Sequence changes in a nanobody directed at a kinesin light chain

The target, a kinesin light chain sequence from Triparma: MGYNELRSCKGKRGRVRNRLHVREAFGEENVVTLNTLNQLGCRLQENGELEESRKVKERCLAGQERVLGEDHKDTLATVMNLGAVYHELEDYEKALEYYERALKGYEKTLGRTHPSTLDTVMNIATVYMDGLKDFGKAE

The starting binder, a nanobody: EVQLVESGGGLVQTGGSLRLSCTASGSILSFAAMGWYRQVPGTQYELVAGIAIFGITSYEDSVKGRFTISRDNAKNTLYLQMNSLKPEDTGMYYCAGINRRTLKISWGQGTQVTVSS

In silico complex, binder last:
């Protein structure tokens, strides 16, 4: 199901600068560059270019971890987005790895009842349900 | 390794009801999701009802409103309440669960449901 993939990319609207402009003007690790990488990753995902989306979002995550820290809200949103991309790639082990990391971060910073924390729990449950559905079709 | 055993299948008239049970040899909390598959001869298995962590349920369109999945963690048992049964509900029903840590699927041997007109 793509329910939370859409929500993971929600609000990613475009004060988007083109890729060449951002790299030339601001470098890879400033906030403007990281926002542009995030939006590019979301658009690649929407277009079905999942492996390219994964690569872009992983670069964005690495920069966010250094600049903003592991528990910053934007860093955790990118972790969630990576979970969603791996979910669409049907790599359920990696999807769970990222979703569980996001869950720990959201529980720590926002609490167990916050909407972002609850969305993450729902994403984890959906991965397991999809695993059951896919197994039955392969049998 | 948790084993699953189904029971409660049988012959029932159109419009009738059955309740299937699936008892685990250990804690069903080891499964992050469980469900009931149905096989109609000549077809693939389909997940007719599933229940996951956080209480998320899923139903195949043809059974929505007629079937209810539930679990009793204290009894380590998964249930499928089947109401308003139709001949097309006839098939072998299997209980299954996906292990939360290993992602491996366990399933039982099945129980036959036959709905007569």
């Amino acid at each position: 199901m793509g329910y939370n993939e859409l929500r993971s990319c929600k609000g990613k609207r475009g004060r988007v600068r083109n890729r060449l402009h951002v790299r030339e003007a601001f470098g890879e690790e400033n906030v403007v560059t990281l926002n542009t990488l995030n939006q590019l990753g979301c658009r690649l995902q929407e277009n079905g270019e999942l492996e390219e989306s994964r690569k872009v979002k992983e670069r964005c995550l690495a920069g966010q971890e250094r600049v903003l820290g592991e528990d910053h809200k934007d860093t955790l949103a990118t972790v969630m987005n990576l979970g969603a991309v791996y979910h669409e790639l049907e790599d359920y082990e990696k999807a769970l790895e990222y979703y569980e990391r996001a869950l720990k971060g959201y529980e720590k910073t926002l609490g167990r009842t916050h909407p972002s924390t609850l969305d993450t729990v729902m994403n984890i449950a959906t991965v397991y349900m999809d695993g059951l559905k896919d197994f039955g079709k392969a049998e | 390794e948790v084993q699953l055993v189904e029971s409660g299948g049988g012959l029932v008239q159109t419009g009738g009801s059955l309740r299937l049970s699936c008892t685990a040899s250990g804690s069903i909390l080891s499964f992050a999701a469980m469900g009931w598959y149905r096989q109609v001869p000549g077809t693939q298995y389909e997940l007719v009802a599933g229940i996951a962590i956080f209480g998320i349920t899923s139903y195949e369109d043809s059974v929505k409103g007629r079937f209810t999945i539930s679990r009793d963690n204290a009894k380590n048992t998964l249930y499928l309440q089947m109401n308003s049964l139709k001949p097309e509900d006839t098939g072998m029903y299997y209980c299954a669960g996906i292990n939360r840590r290993t992602l491996k699927i366990s399933w039982g041997q099945g129980t036959q449901v036959t709905v007569s007109s």

The site is mostly helical. Target Val121, Met122, Ala125, Tyr128, Met129, Leu132 and Phe135 form a largely hydrophobic strip, with Glu93, Leu96, Lys133 and Glu139 nearby. The nanobody meets it with all three CDR loops and part of its framework. Numbering is sequential along each chain, not by an antibody scheme. Every structure and outcome here is computed, and none comes from an assay.

Binder Ile105, in CDR3, rests against target Phe135. What happens to binding with I105F? Predicted binding stays about level, so the starting design remains the running best. The ring reaches target Leu132 as well as Phe135, and packing grows elsewhere, but hydrogen bonds to target Lys133 and Tyr128 disappear. The gains and losses may cancel.

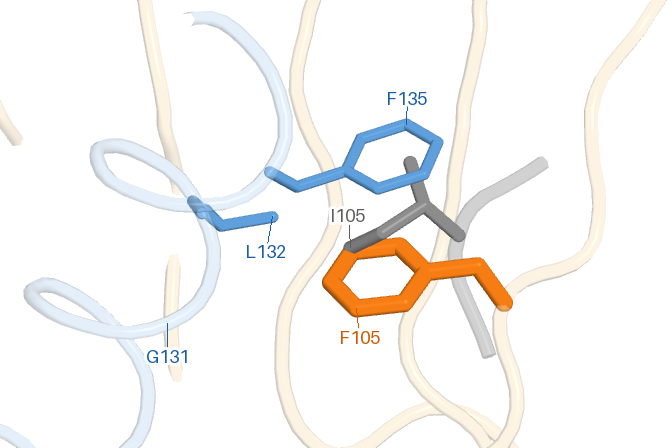
I105F beside target Gly131, Leu132 and Phe135, with the old side chain gray, the new one orange and target residues blue. Each close-up shows one of several predicted models, with close polar atoms joined by dashes; the description keeps to bonds found in a majority of the models.

Binder Ala33, in CDR1, lies against target Tyr128 and Leu132. Would A33E be an upgrade? No, it is a large predicted downgrade and is dropped. No reliable bound arrangement emerges, probably because a longer, charged side chain fits poorly where a methyl group meets hydrophobic residues.

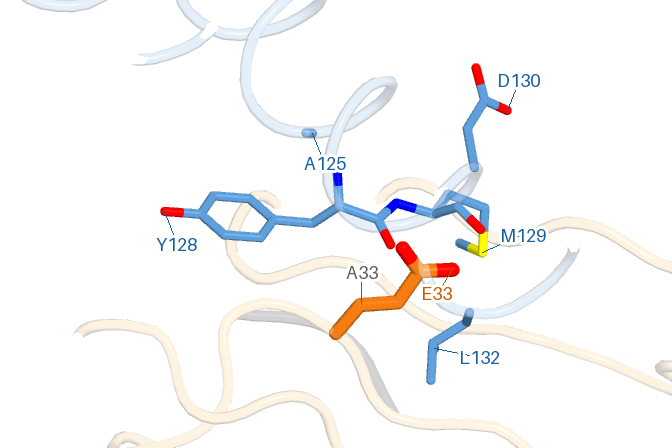
A33E laid onto the earlier design's pose, near target Tyr128, Asp130 and Leu132.

In the binder's CDR2, Ile51 grazes target Met129 and Phe54 contacts target Leu118, Val121 and Met122; in CDR3, Gly97 brushes target Leu132. After I51T, F54W and G97P, is binding more or less avid? Far less avid, the prediction says. The variant cannot be placed with confidence. Proline may distort the backbone or tryptophan may crowd the helix, but the effects cannot be separated.

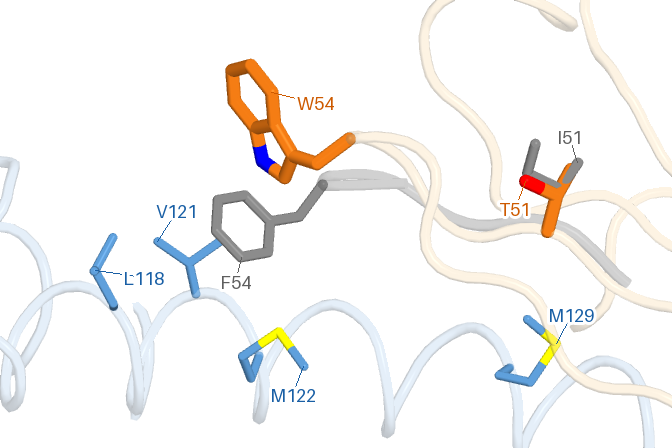
F54W and I51T laid onto the earlier design's pose, with target Leu118, Val121, Met122 and Met129.

Binder Arg100, in CDR3, hydrogen-bonds through its backbone to target Tyr128, while binder Gly97 just reaches target Leu132. What do G97V and R100H do to binding? Predicted binding decreases, and neither change is kept. The new contacts are uncertain. Valine may need room that glycine does not, though histidine could also contribute.

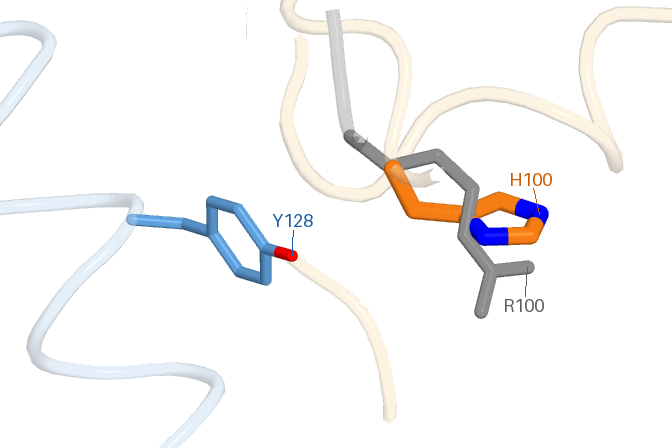
R100H beside target Tyr128.

Binder Gly35, in CDR1, makes only glancing contact with target Leu132. Would swapping in G35H be an upgrade? No, the computed result is a steep downgrade, with no dependable pose. A light contact need not mean spare room: glycine may let the target helix approach more closely than a histidine ring allows.

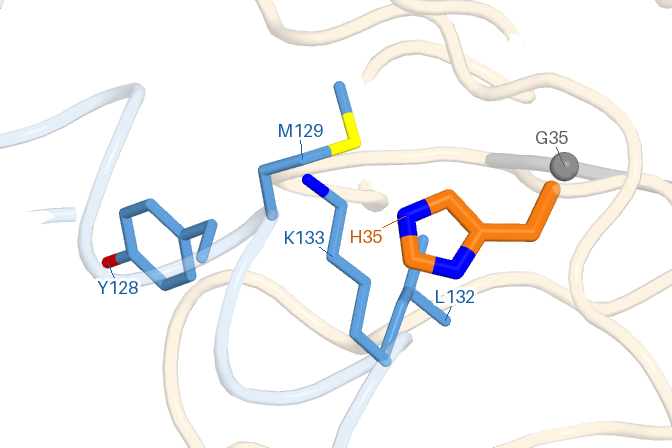
G35H laid onto the earlier design's pose, among target Tyr128, Met129, Leu132 and Lys133.

Binder Arg100 still offers its backbone to target Tyr128. After R100E alone, does the nanobody bind more or less avidly? More avidly, by prediction, and this becomes the running best. The backbone hydrogen bond persists, and binder Ile98 gains contact with target Gly131. Reversing the charge may improve the electrostatics or the loop's shape, but no new salt bridge appears to explain it.

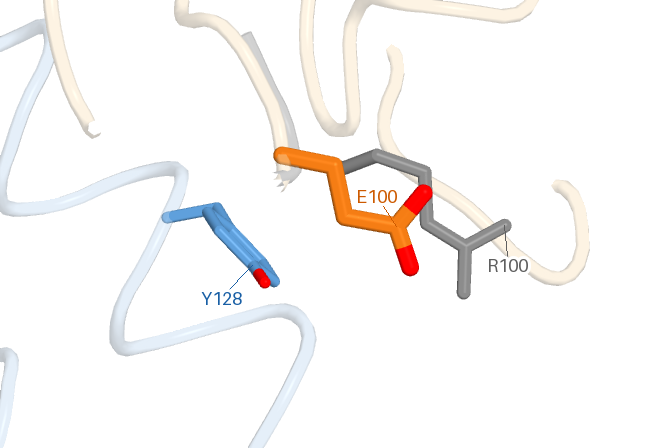
R100E beside target Tyr128.

Binder Ile105 leans on target Phe135. What happens with the isomeric swap I105L? Modelled binding falls sharply, so isoleucine stays. Leucine still touches target Phe135, while binder Leu47 and Ile98 add contacts with target Leu132 and Phe135, respectively. These contacts do not explain the loss, and neither does size, since the larger phenylalanine is tolerated in the starting design.

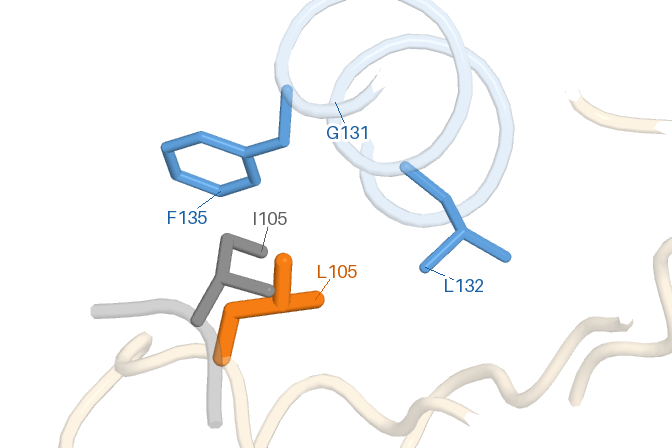
I105L with target Gly131, Leu132 and Phe135.

Binder Ser58, in CDR2, touches target Met129, and binder Leu103, in CDR3, nestles among target Tyr92, Glu93, Leu96 and Tyr128. Would S58R with L103T be an upgrade? No, it is predicted to be a major downgrade. No trustworthy pose results. Threonine may be too short and polar for leucine's place, or arginine too bulky for serine's.

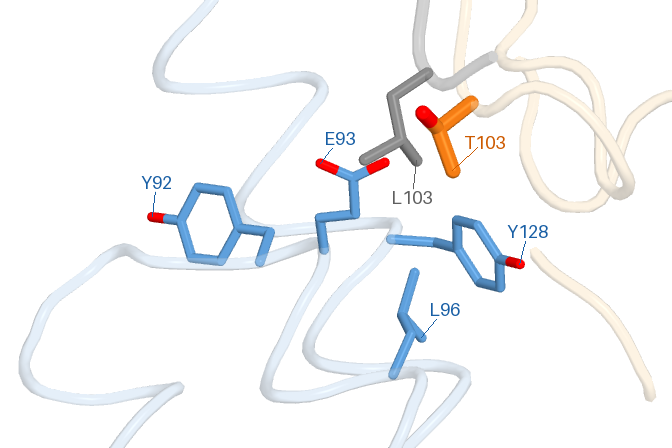
L103T among target Tyr92, Glu93, Leu96 and Tyr128.

In the binder's CDR3, Ile98 contacts target Tyr128, Gly131 and Leu132, and Ile105 contacts target Phe135. After I98Q and I105V, is binding more or less avid? More avid in the computation, so both join R100E in the running best. Glutamine keeps target Gly131 and Leu132 but loses Tyr128. Valine touches both target Leu132 and Phe135, and binder Tyr37 also reaches that phenylalanine. The smaller valine may let this face settle closer, although neither change is tested alone.

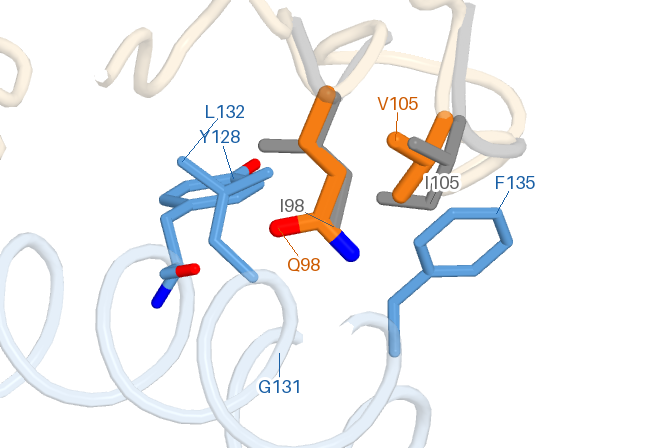
I98Q and I105V with target Tyr128, Gly131, Leu132 and Phe135.

Binder Met34, in CDR1, skims target Leu132; binder Gly55, in CDR2, has no lasting target contact; and binder Gln98 meets target Gly131 and Leu132. What do M34V, G55D and Q98M do to binding? Predicted binding increases, and all three are carried forward. Methionine restores contact with target Tyr128, and binder Tyr37 gains a hydrogen bond to the backbone of target Gly136. The valine still only skims the target, and the aspartate has no steady partner there. A flexible hydrophobic chain at binder position 98 is a plausible cause, but the other changes could help indirectly.

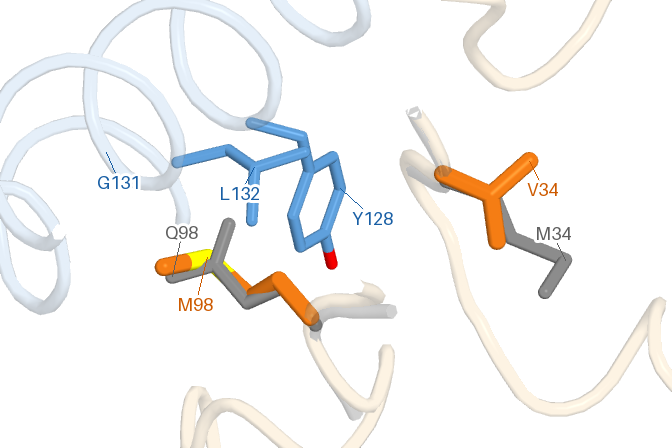
Q98M and M34V with target Tyr128, Gly131 and Leu132.

Binder Ala32, in CDR1, sits against target Tyr128, binder Gly97 brushes target Leu132, and binder Val105 touches target Leu132 and Phe135. Would A32I, G97Y and V105I make an upgrade? No, the prediction is a severe downgrade, and the binder's placement becomes uncertain. All three add bulk, so crowding is likely, perhaps most where tyrosine replaces glycine.

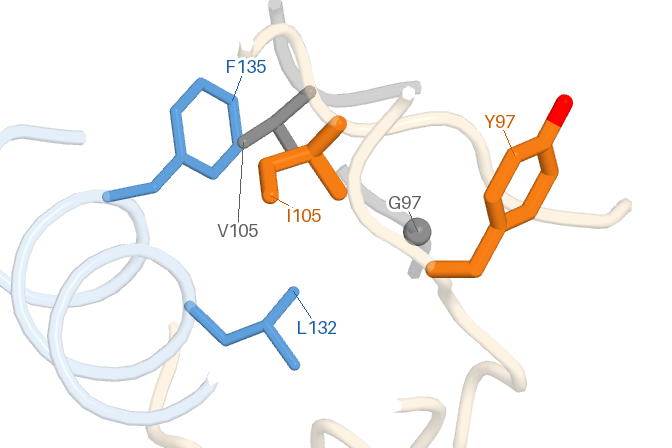
V105I and G97Y near target Leu132 and Phe135.

Binder Leu103 bridges target Glu93, Leu96 and Tyr128. After L103N, does the nanobody bind more or less avidly? Much less avidly, as modelled. Asparagine only grazes target Leu96 and Tyr128. Binder Ala33 picks up target Leu132, but binder Gln44 loses target Lys137, and binder Tyr45 loses its backbone hydrogen bond with target Gly136. This single change suggests that the patch needs leucine's hydrophobic reach, in keeping with the trial containing L103T.

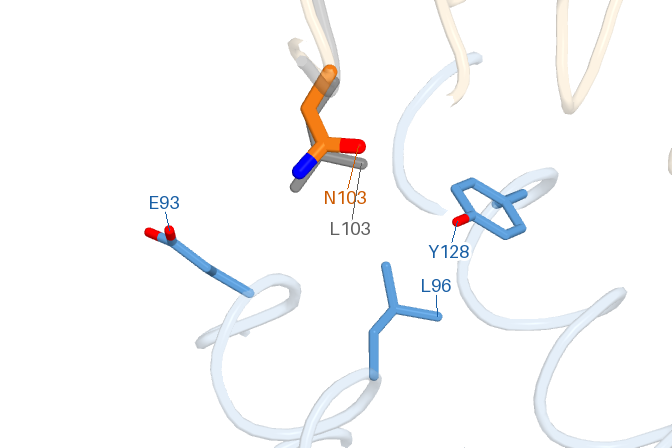
L103N beside target Glu93, Leu96 and Tyr128.

Binder Met98 and Val105 together cover target Tyr128, Gly131, Leu132 and Phe135, while the backbone of binder Glu100 bonds to that tyrosine. What happens when M98I, E100R and V105I restore the starting CDR3? Computed binding decreases, so the running best stands. All three positions keep their partners, yet binder Gln44 and Tyr45 lose their contacts with target Lys137 and Gly136, respectively. The CDR3 residues may jointly influence how the framework sits on the target.

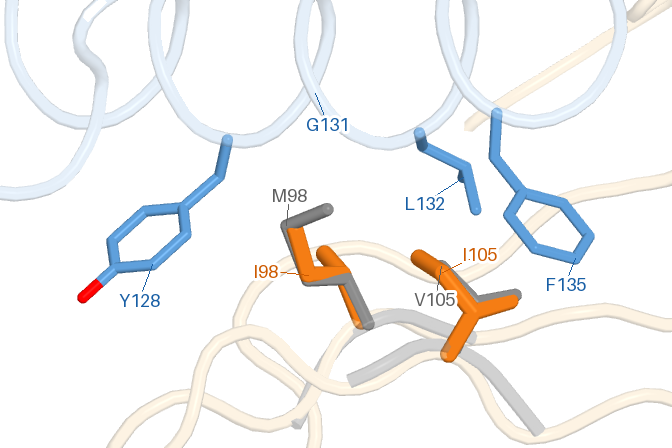
M98I and V105I with target Tyr128, Gly131, Leu132 and Phe135.

Binder Gly35 lightly touches target Leu132, binder Met98 spans target Tyr128, Gly131 and Leu132, and binder Glu100 makes its backbone bond to target Tyr128. Would G35V, M98L and E100I be an upgrade? No, they are a large modelled downgrade. Valine gains packing against target Met129 and Leu132, but leucine misses target Gly131 and isoleucine loses the backbone bond. Binder Ala33 and Leu103 part from target Tyr128 and Glu93, respectively, and binder Tyr37 loses its bond to target Gly136. Filling the space beside glycine may wedge the surfaces apart, though the other changes could share the blame.

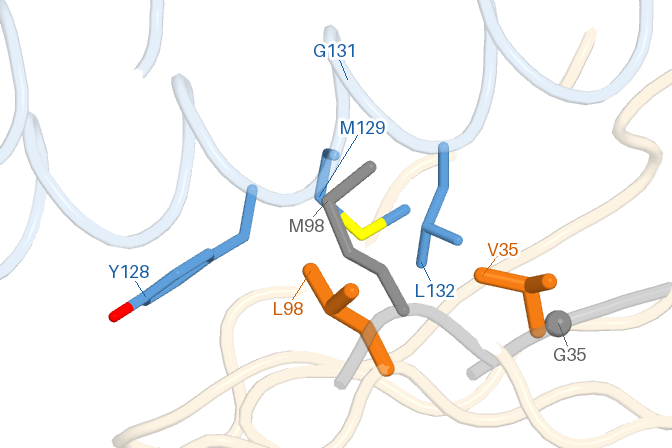
M98L and G35V with target Tyr128, Met129, Gly131 and Leu132.

Binder Ile53, in CDR2, fits against target Ile124, Ala125 and Tyr128; binder Ala96, in CDR3, scarcely meets target Leu132; and binder Glu100 bonds to target Tyr128. After I53L, A96Q and E100H, is binding more or less avid? It is expected to be far less avid. With no reliable pose, the cause stays open. Glutamine may overfill alanine's space, and both trials with histidine at binder position 100 fare poorly, but neither isolates it.

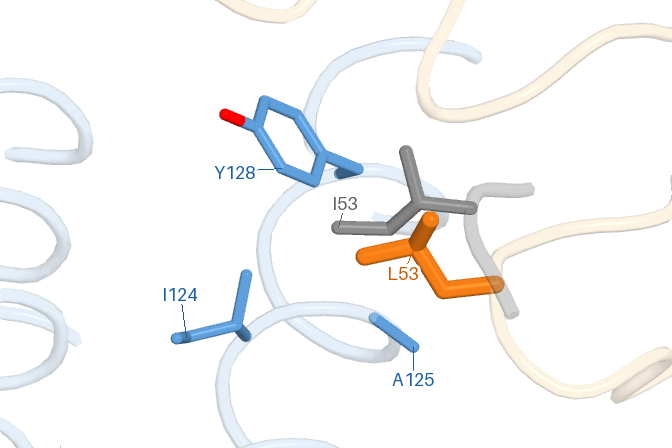
I53L beside target Ile124, Ala125 and Tyr128.

Binder Ala32 contacts target Tyr128, while in CDR2, binder Ile51 grazes target Met129 and binder Ala52 faces target Ala125. What happens with A32F, I51Y and A52W? Predicted binding drops steeply, and the changes are discarded. No convincing complex emerges. Large aromatic rings, especially in place of closely packed alanines, probably hold the target helix away.

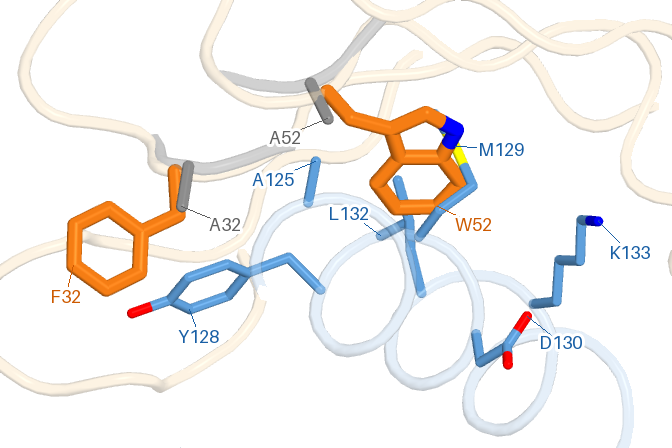
A52W and A32F laid onto the earlier design's pose, near target Ala125, Tyr128, Met129 and Leu132.

The best design overall carries M34V, G55D, I98M, R100E and I105V, and is predicted to bind far better than the start: EVQLVESGGGLVQTGGSLRLSCTASGSILSFAAVGWYRQVPGTQYELVAGIAIFDITSYEDSVKGRFTISRDNAKNTLYLQMNSLKPEDTGMYYCAGMNERTLKVSWGQGTQVTVSS

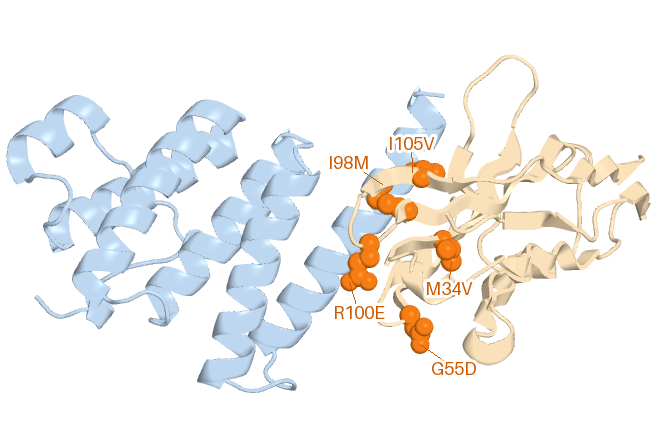
The whole final complex, with the target pale blue, the binder pale orange and side chains that differ from the start as orange spheres.

In this confidently modelled interface, target Tyr128, Leu132 and Phe135 form the core. The predictions favor covering them with medium-sized hydrophobic side chains from the binder's CDR3: Met98, Val105 and particularly Leu103, which also reaches target Glu93 and Leu96. At binder position 100, they favor glutamate over arginine, with the backbone bond to target Tyr128 intact. That is the only gain traced to a single change; the others arrive in groups.

Around the core, the predictions favor keeping binder Ile53, Phe54 and Ile56 as hydrophobic cover for the target stretch from Val121 to Ala125, with binder Ser58 hydrogen-bonding to target Lys133. The framework contributes too: binder Tyr37 bonds to the target backbone at Leu132 and Gly136, while binder Gln44, Tyr45 and Leu47 meet target Lys137, Glu139 and Lys133, respectively.

The predictions also favor small residues where the target helix comes close. The evidence is most direct for binder Ala33 and Gly35, and comes only from combined changes for binder Ala32, Ala52, Ala96 and Gly97. They argue against bulk or charge at those positions, short polar residues at binder position 103, and leucine at binder position 105, where even a conservative swap with added contacts is computed to be costly.